# Side-chain substitutions in a minibinder against a mycobacterial DUF3060 protein

The starting design was an 88-residue helical minibinder that rested mainly its first and third helices against the strands and loops of a DUF3060 domain-containing protein from Mycobacterium. All structures and binding effects described here were computed, not measured.

Target sequence: MHWRTVAGSLATCVVTIAVTPAAPSPAAHAKNGDTHVIGEGIQQTLDCNDATLVVNGTRNYVNALGNCWAVTVMGSGNTIIADSVTHDITVYGYDETVFFHNGAPVLWDRGRELGMVNRLQQVPA

Starting binder sequence: QDYMDEFKIIIEPLPLTKNQKKILDERYEELVSILKNPKISQKDKESVFDSFSKIIGKIGQNPVSEKEFKKLMKKFAKKMKKVVKKVQ

The predicted pose of the binder on its target:
Amino acid sequence: MHWRTVAGSLATCVVTIAVTPAAPSPAAHAKNGDTHVIGEGIQQTLDCNDATLVVNGTRNYVNALGNCWAVTVMGSGNTIIADSVTHDITVYGYDETVFFHNGAPVLWDRGRELGMVNRLQQVPA
Amino acid sequence: QDYMDEFKIIIEPLPLTKNQKKILDERYEELVSILKNPKISQKDKESVFDSFSKIIGKIGQNPVSEKEFKKLMKKFAKKMKKVVKKVQ
């Protein structure tokens, strides 16, 4: 179950914390660094740069450009639109939406195991 | 399938002490127990989960004092106890 975490953890994670509404989050990459968007109602466009995007909190909206190695979402009511995802999309929680245009990631809806509804779907660009 | 191992990775970047992260792990473990309890309504499960997610988001956007952190954890623990009590 956790092989993605082990493989992706070799790179140093750089914390992305939204401290001000106008400040872009610093990039964090698991292979080249991971990016974390953690907040309530953050709206952000960022480049995944072949790393893992982690979104946590409530009602965040993230437009993820480029290629994400992986997308992990925890919380409620978050929306992620990703250009491309390579390895996996993993969602914990409910009312999460992850749309991606390209790639063939493994989709792990951990919220569904607990009776929660999420949307993980490839969509046209 | 280990929600706790994955949770530790997800919260690692939060501006919290190791002790505060341990307390947060304990609250998450209690939350997962609620989510797996078939007697608890879906509405109550989602309400508790949303409350937890809001706390994580708040802490992620702005560091909180030790006093405020304890207040948030105590309030969340009370909410979870209330939900569990409904189905005793």

Helix 1 lay across target Met74 and Tyr92, while helix 3 ran from target Gly115 past Tyr94 to Glu40.

## The central face and its polar rim

The first design changed binder Glu6 to Gln and Ser53 to Leu. Glu6 had formed a salt bridge with target Arg110 and a hydrogen bond with Tyr92; Ser53 had touched target Gly75. The design ranked worse than the start. Leu53 reached target Met74, but Gln6 lost both polar links, possibly outweighing that gain.

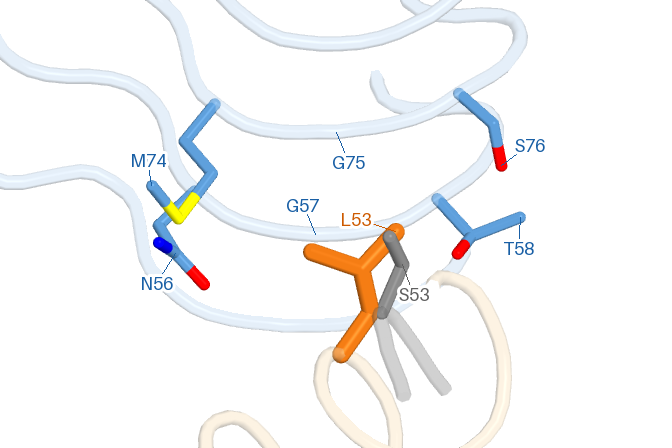
Ser53 to Leu near target Met74 and Gly75, with the old side chain gray, the new one orange and target residues blue. Dashes in these pictures mark polar contacts in a single prediction; the text counts only contacts that most of the models share.

Asp50 to Glu was paired with Ser53 to Gly. Asp50 had engaged target Arg59, Ser76 and Tyr94. The modelled interaction became weaker. Glu50 kept only the Arg59 salt bridge and Gly53 left Gly75, suggesting a looser central fit.

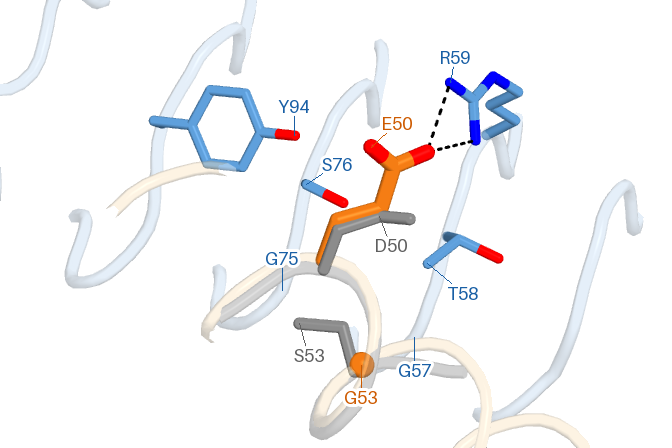
Asp50 to Glu and Ser53 to Gly near target Arg59, Gly75, Ser76 and Tyr94.

Phe7 to Tyr and Gly60 to Asn replaced residues that had rested on target Met74 and grazed Ile38, respectively. The pair was computed to be strongly unfavorable. Asn60 hydrogen-bonded to the Ile38 backbone, but Tyr7 found no stable partner and binder Asp50 lost its salt bridge, both plausible costs.

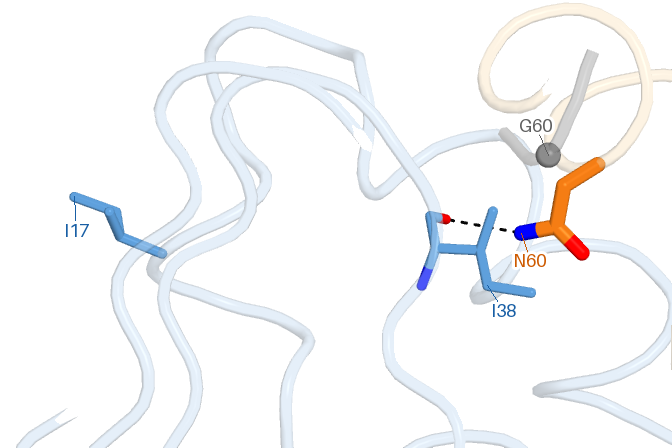
Gly60 to Asn near target Ile38.

Pro13 to Gln came with Lys54 to Arg. Pro13 had touched target His36, and Lys54 had lain against target Thr58, near the like-charged Arg59. This ranked better and became the best design so far. Gln13 only brushed His36, whereas Arg54 formed a salt bridge with target Glu40, the likelier source of the gain.

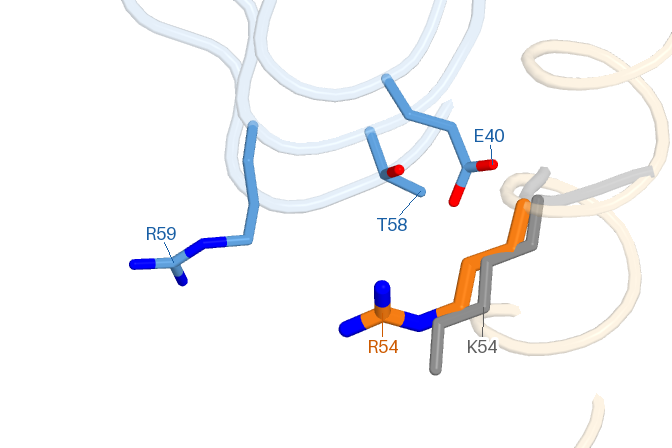
Lys54 to Arg among target Glu40, Thr58 and Arg59.

## The Arg110–Met116 segment

Binder Gln42 to Leu was combined with Gly60 to Asn, beside target Ile38. Gln42 had hydrogen-bonded to the backbone of target Leu114 and Gly115. The design ranked far worse. Leu42 touched Gly115 without those bonds, and Asn60 again bonded to Ile38. Its presence in two large setbacks cast suspicion on Asn60, though it was never isolated.

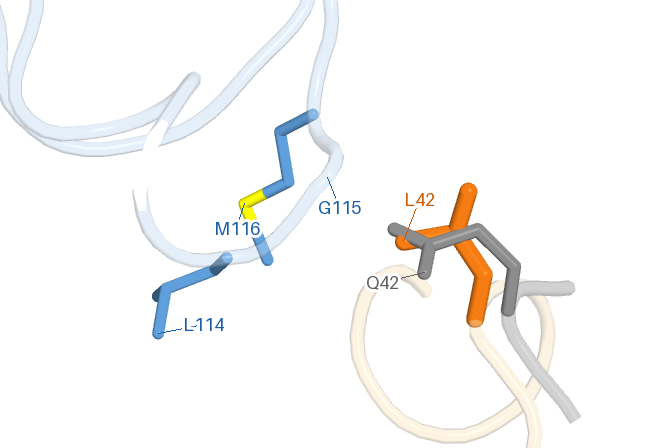
Gln42 to Leu beside target Leu114, Gly115 and Met116.

Tyr3 to His and Phe49 to Thr came next. Tyr3 had contacted target Tyr92, Arg110, Gly111 and Leu114; Phe49 had covered target Gly75, Gly93, Tyr94 and Met116. The substitutions were expected to hurt greatly. The binder could not be placed reliably, suggesting that one or both aromatic residues had anchored it.

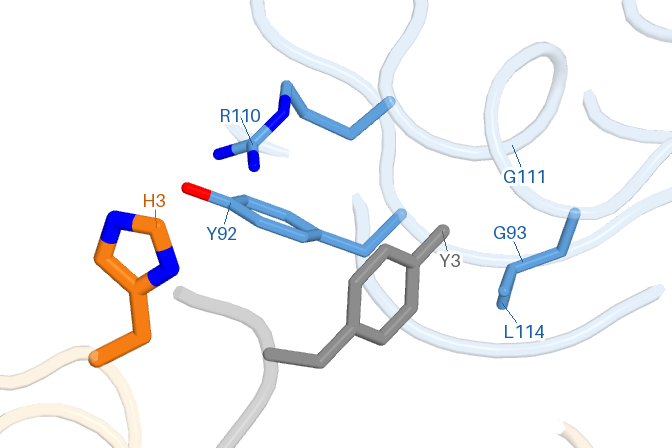
Tyr3 to His, laid onto the earlier design's pose, near target Tyr92, Arg110 and Leu114.

Glu6 to Lys accompanied Gln42 to Glu. Glu6 had by now lain against target Met74 and Tyr92, and Gln42 against the Leu114–Gly115 backbone. The result was computed to be unfavorable. Lys6 lost Met74, and Glu42 lost the backbone hydrogen bonds, probably because a carboxylate cannot donate them.

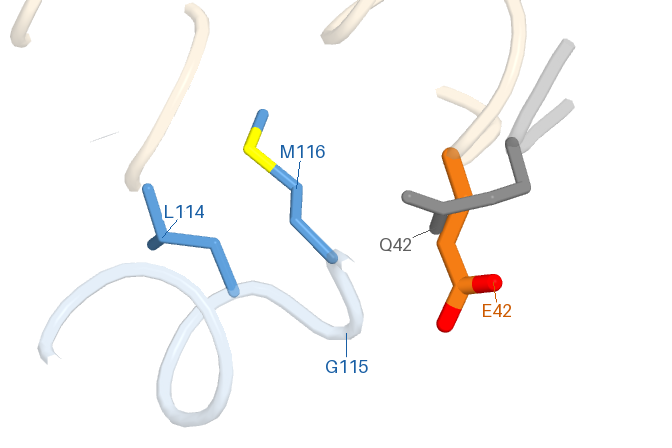
Gln42 to Glu beside target Leu114, Gly115 and Met116.

## The helix ends and the target strands

Lys58 to Glu and Gln61 to Ile altered the end of helix 3. Lys58 had skimmed target Glu40, while Gln61 had bonded to its backbone and touched Gly39 and Ile42. The modelled interaction became much weaker. Glu58 made no lasting contact and Ile61 moved to target His36 and Ile38, suggesting that the lost hydrogen bond mattered.

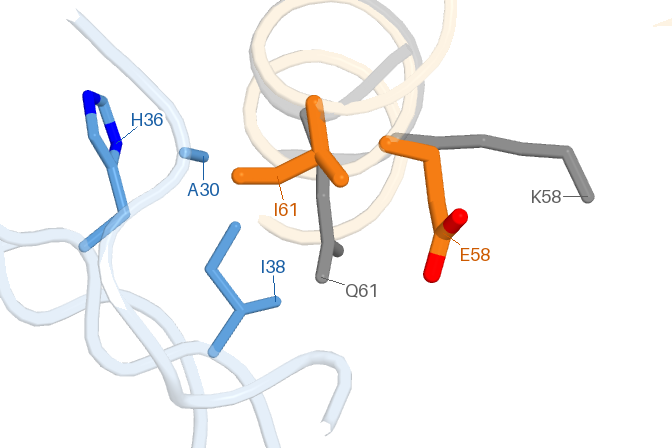
Gln61 to Ile and Lys58 to Glu, with the old binder laid onto the new pose, and target His36 and Ile38.

Gln1 to Met was tried with Glu6 to Gln. Gln1 had lacked a stable partner; Glu6 had touched target Met74 and Tyr92. The pair was expected to help and was carried forward. Gln6 kept those contacts, and Met1 made backbone hydrogen bonds with target Tyr92 and Arg110, perhaps explaining the gain. Unlike in the first design, position 6 had no salt bridge left to lose.

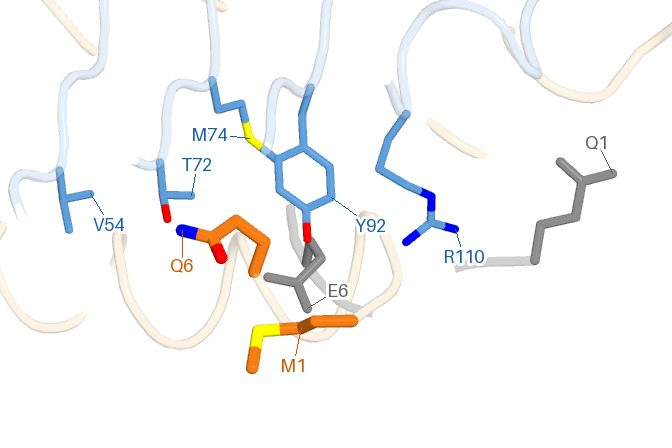
Glu6 to Gln and Gln1 to Met near target Met74, Tyr92 and Arg110.

Ile9 to Ser and Ile10 to Phe followed. Ile9 had grazed target His36, and Ile10 had sat against target Asn56 and Met74. This ranked far worse than the best design so far. Ser9 had no consistent contact, and Phe10 traded Met74 for Ile38, possibly because the ring was too bulky for the site.

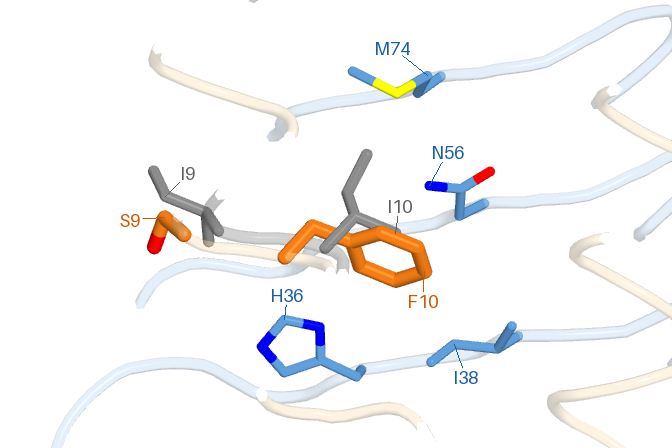
Ile10 to Phe and Ile9 to Ser near target His36, Ile38, Asn56 and Met74.

## Glu40 and the surrounding surface

Binder Leu35 to Tyr was paired with Arg54 to Gln. Leu35 had touched target Leu114, and Arg54 target Glu40 and Thr58. The computed effect was strongly unfavorable. Tyr35 added target Met116, but Gln54 kept only Thr58. The lost salt bridge, the larger ring or both may have been responsible.

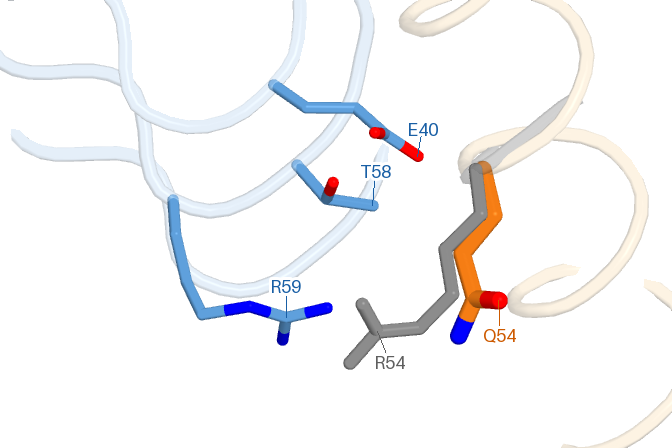
Arg54 to Gln among target Glu40, Thr58 and Arg59.

Ile10 to Arg and Lys58 to Tyr replaced residues lying on target Asn56 and Met74 and near Glu40, respectively. The modelled interaction weakened sharply. New backbone hydrogen bonds to Asn56 and Glu40 did not explain this, although binder Glu46 lost one to target Tyr94. Charge beside Met74 may have been costly.

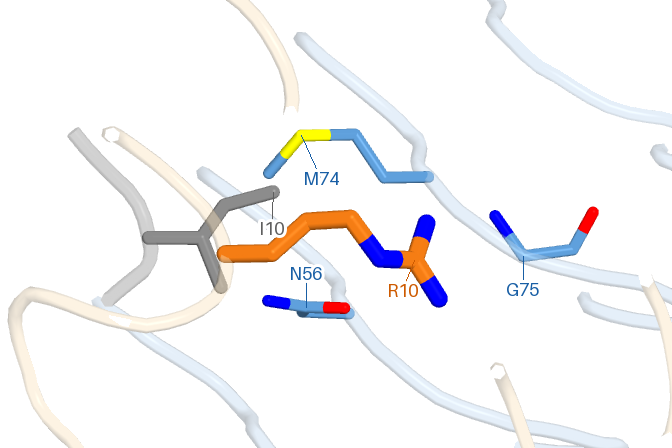
Ile10 to Arg near target Asn56, Met74 and Gly75.

Glu46 to Ser came with Arg54 to Asn. Glu46 had contacted target Tyr94 and Met116, while Arg54 had paired with Glu40. The design ranked about the same and was not retained. Ser46 still touched Tyr94, and Asn54 hydrogen-bonded to Glu40 and Thr58, perhaps compensating for the salt bridge.

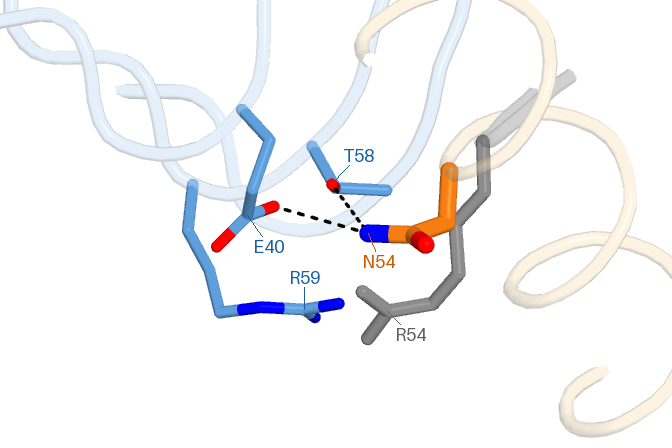
Arg54 to Asn among target Glu40, Thr58 and Arg59.

Arg54 to Met and Ile56 to Val replaced the Glu40 partner and a residue that had brushed target Ile38 and Asn56. They were expected to hurt severely. The binder shifted, bringing Met54 to target Ile38, Gly39 and Gly57, and Val56 to Met74. These contacts apparently could not offset the lost salt bridge and N-terminal hydrogen bonds.

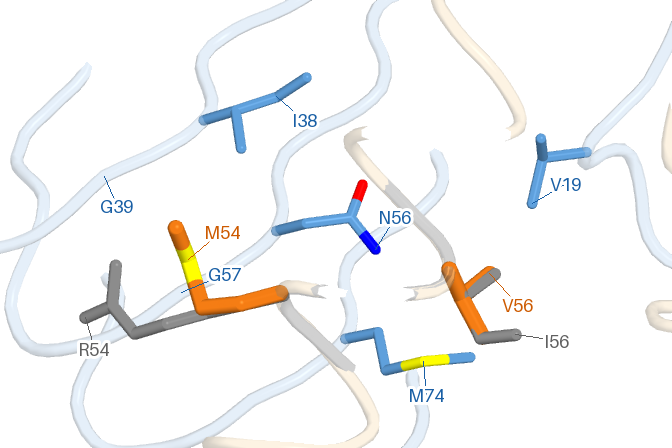
Arg54 to Met and Ile56 to Val, with the old binder laid onto the new pose, near target Ile38, Gly39, Gly57 and Met74.

## The Leu114–Met116 patch

Binder Leu14 to Phe and Leu35 to Phe enlarged residues that had touched target Ile38 and Leu114, respectively. The design ranked far worse. Phe35 added Met116, but Phe14 scarcely reached Ile38, and binder Met1 and Tyr3 lost target Tyr92. The added bulk may have disturbed the seating of helix 1.

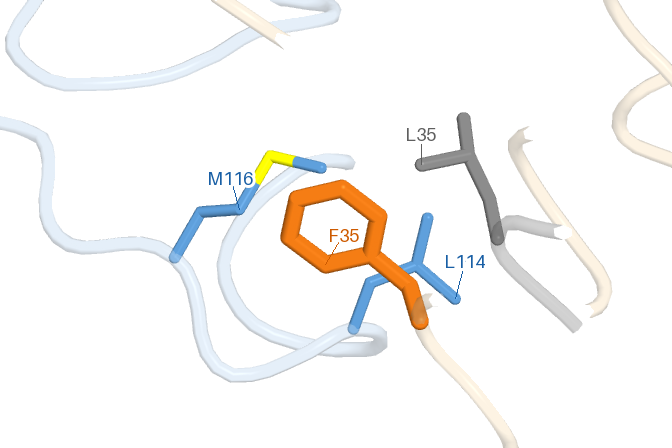
Leu35 to Phe beside target Leu114 and Met116.

Ile10 to Val was combined with Gln42 to Leu. Ile10 had touched target Asn56 and Met74, and Gln42 had bonded to the Leu114–Gly115 backbone. The modelled interaction became stronger, and both were kept. Val10 retained Asn56, Leu42 met Gly115 and Met116, and binder Phe49 gained target Tyr92. Nonpolar contact plausibly repaid the lost hydrogen bonds; when paired with Asn60, Leu42 had not reached Met116.

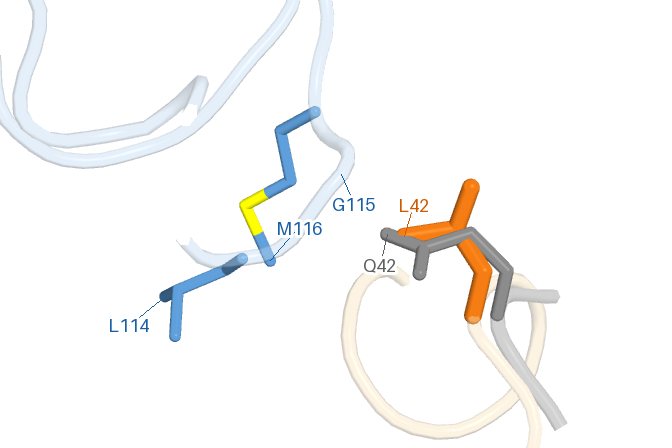
Gln42 to Leu against target Leu114, Gly115 and Met116.

## The whole interface

This last design was the best overall and ranked far better than the start, with a confidently predicted interface. It carried Gln1 to Met, Glu6 to Gln, Ile10 to Val, Pro13 to Gln, Gln42 to Leu and Lys54 to Arg.

Final binder sequence: MDYMDQFKIVIEQLPLTKNQKKILDERYEELVSILKNPKISLKDKESVFDSFSRIIGKIGQNPVSEKEFKKLMKKFAKKMKKVVKKVQ

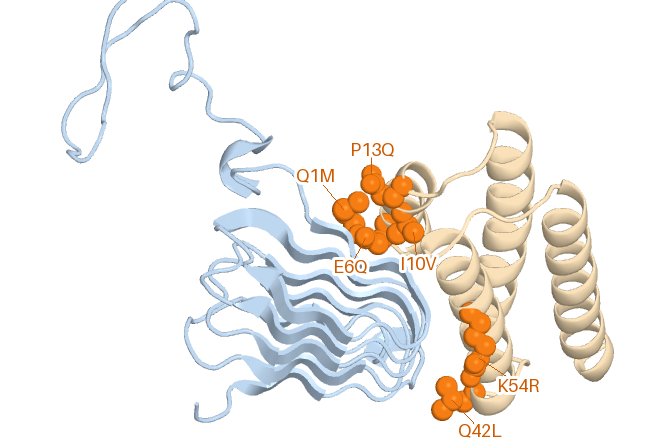
The final complex, with the target pale blue, the binder pale orange and side chains that differ from the start as orange spheres.

Because substitutions came in pairs, individual preferences remained inferences. The predictions favored aromatic binder residues at 3 and 49 around target Tyr92, a compact aliphatic residue at 10, and leucines at 14, 35 and 42. Met1 with Gln6 suited the N-terminal end. Along helix 3 they favored polar residues: Asp50 toward target Ser76, Ser53 toward Gly75, Gln61 toward the Glu40 backbone, and Arg or perhaps Asn at 54 beside Thr58, although the Arg54 salt bridge was absent from the final model. They disfavored designs with aromatic rings at 10, 14 or 35, positive charge at 6 or 10, Asn at 60, or nonpolar replacements at 54 or 61.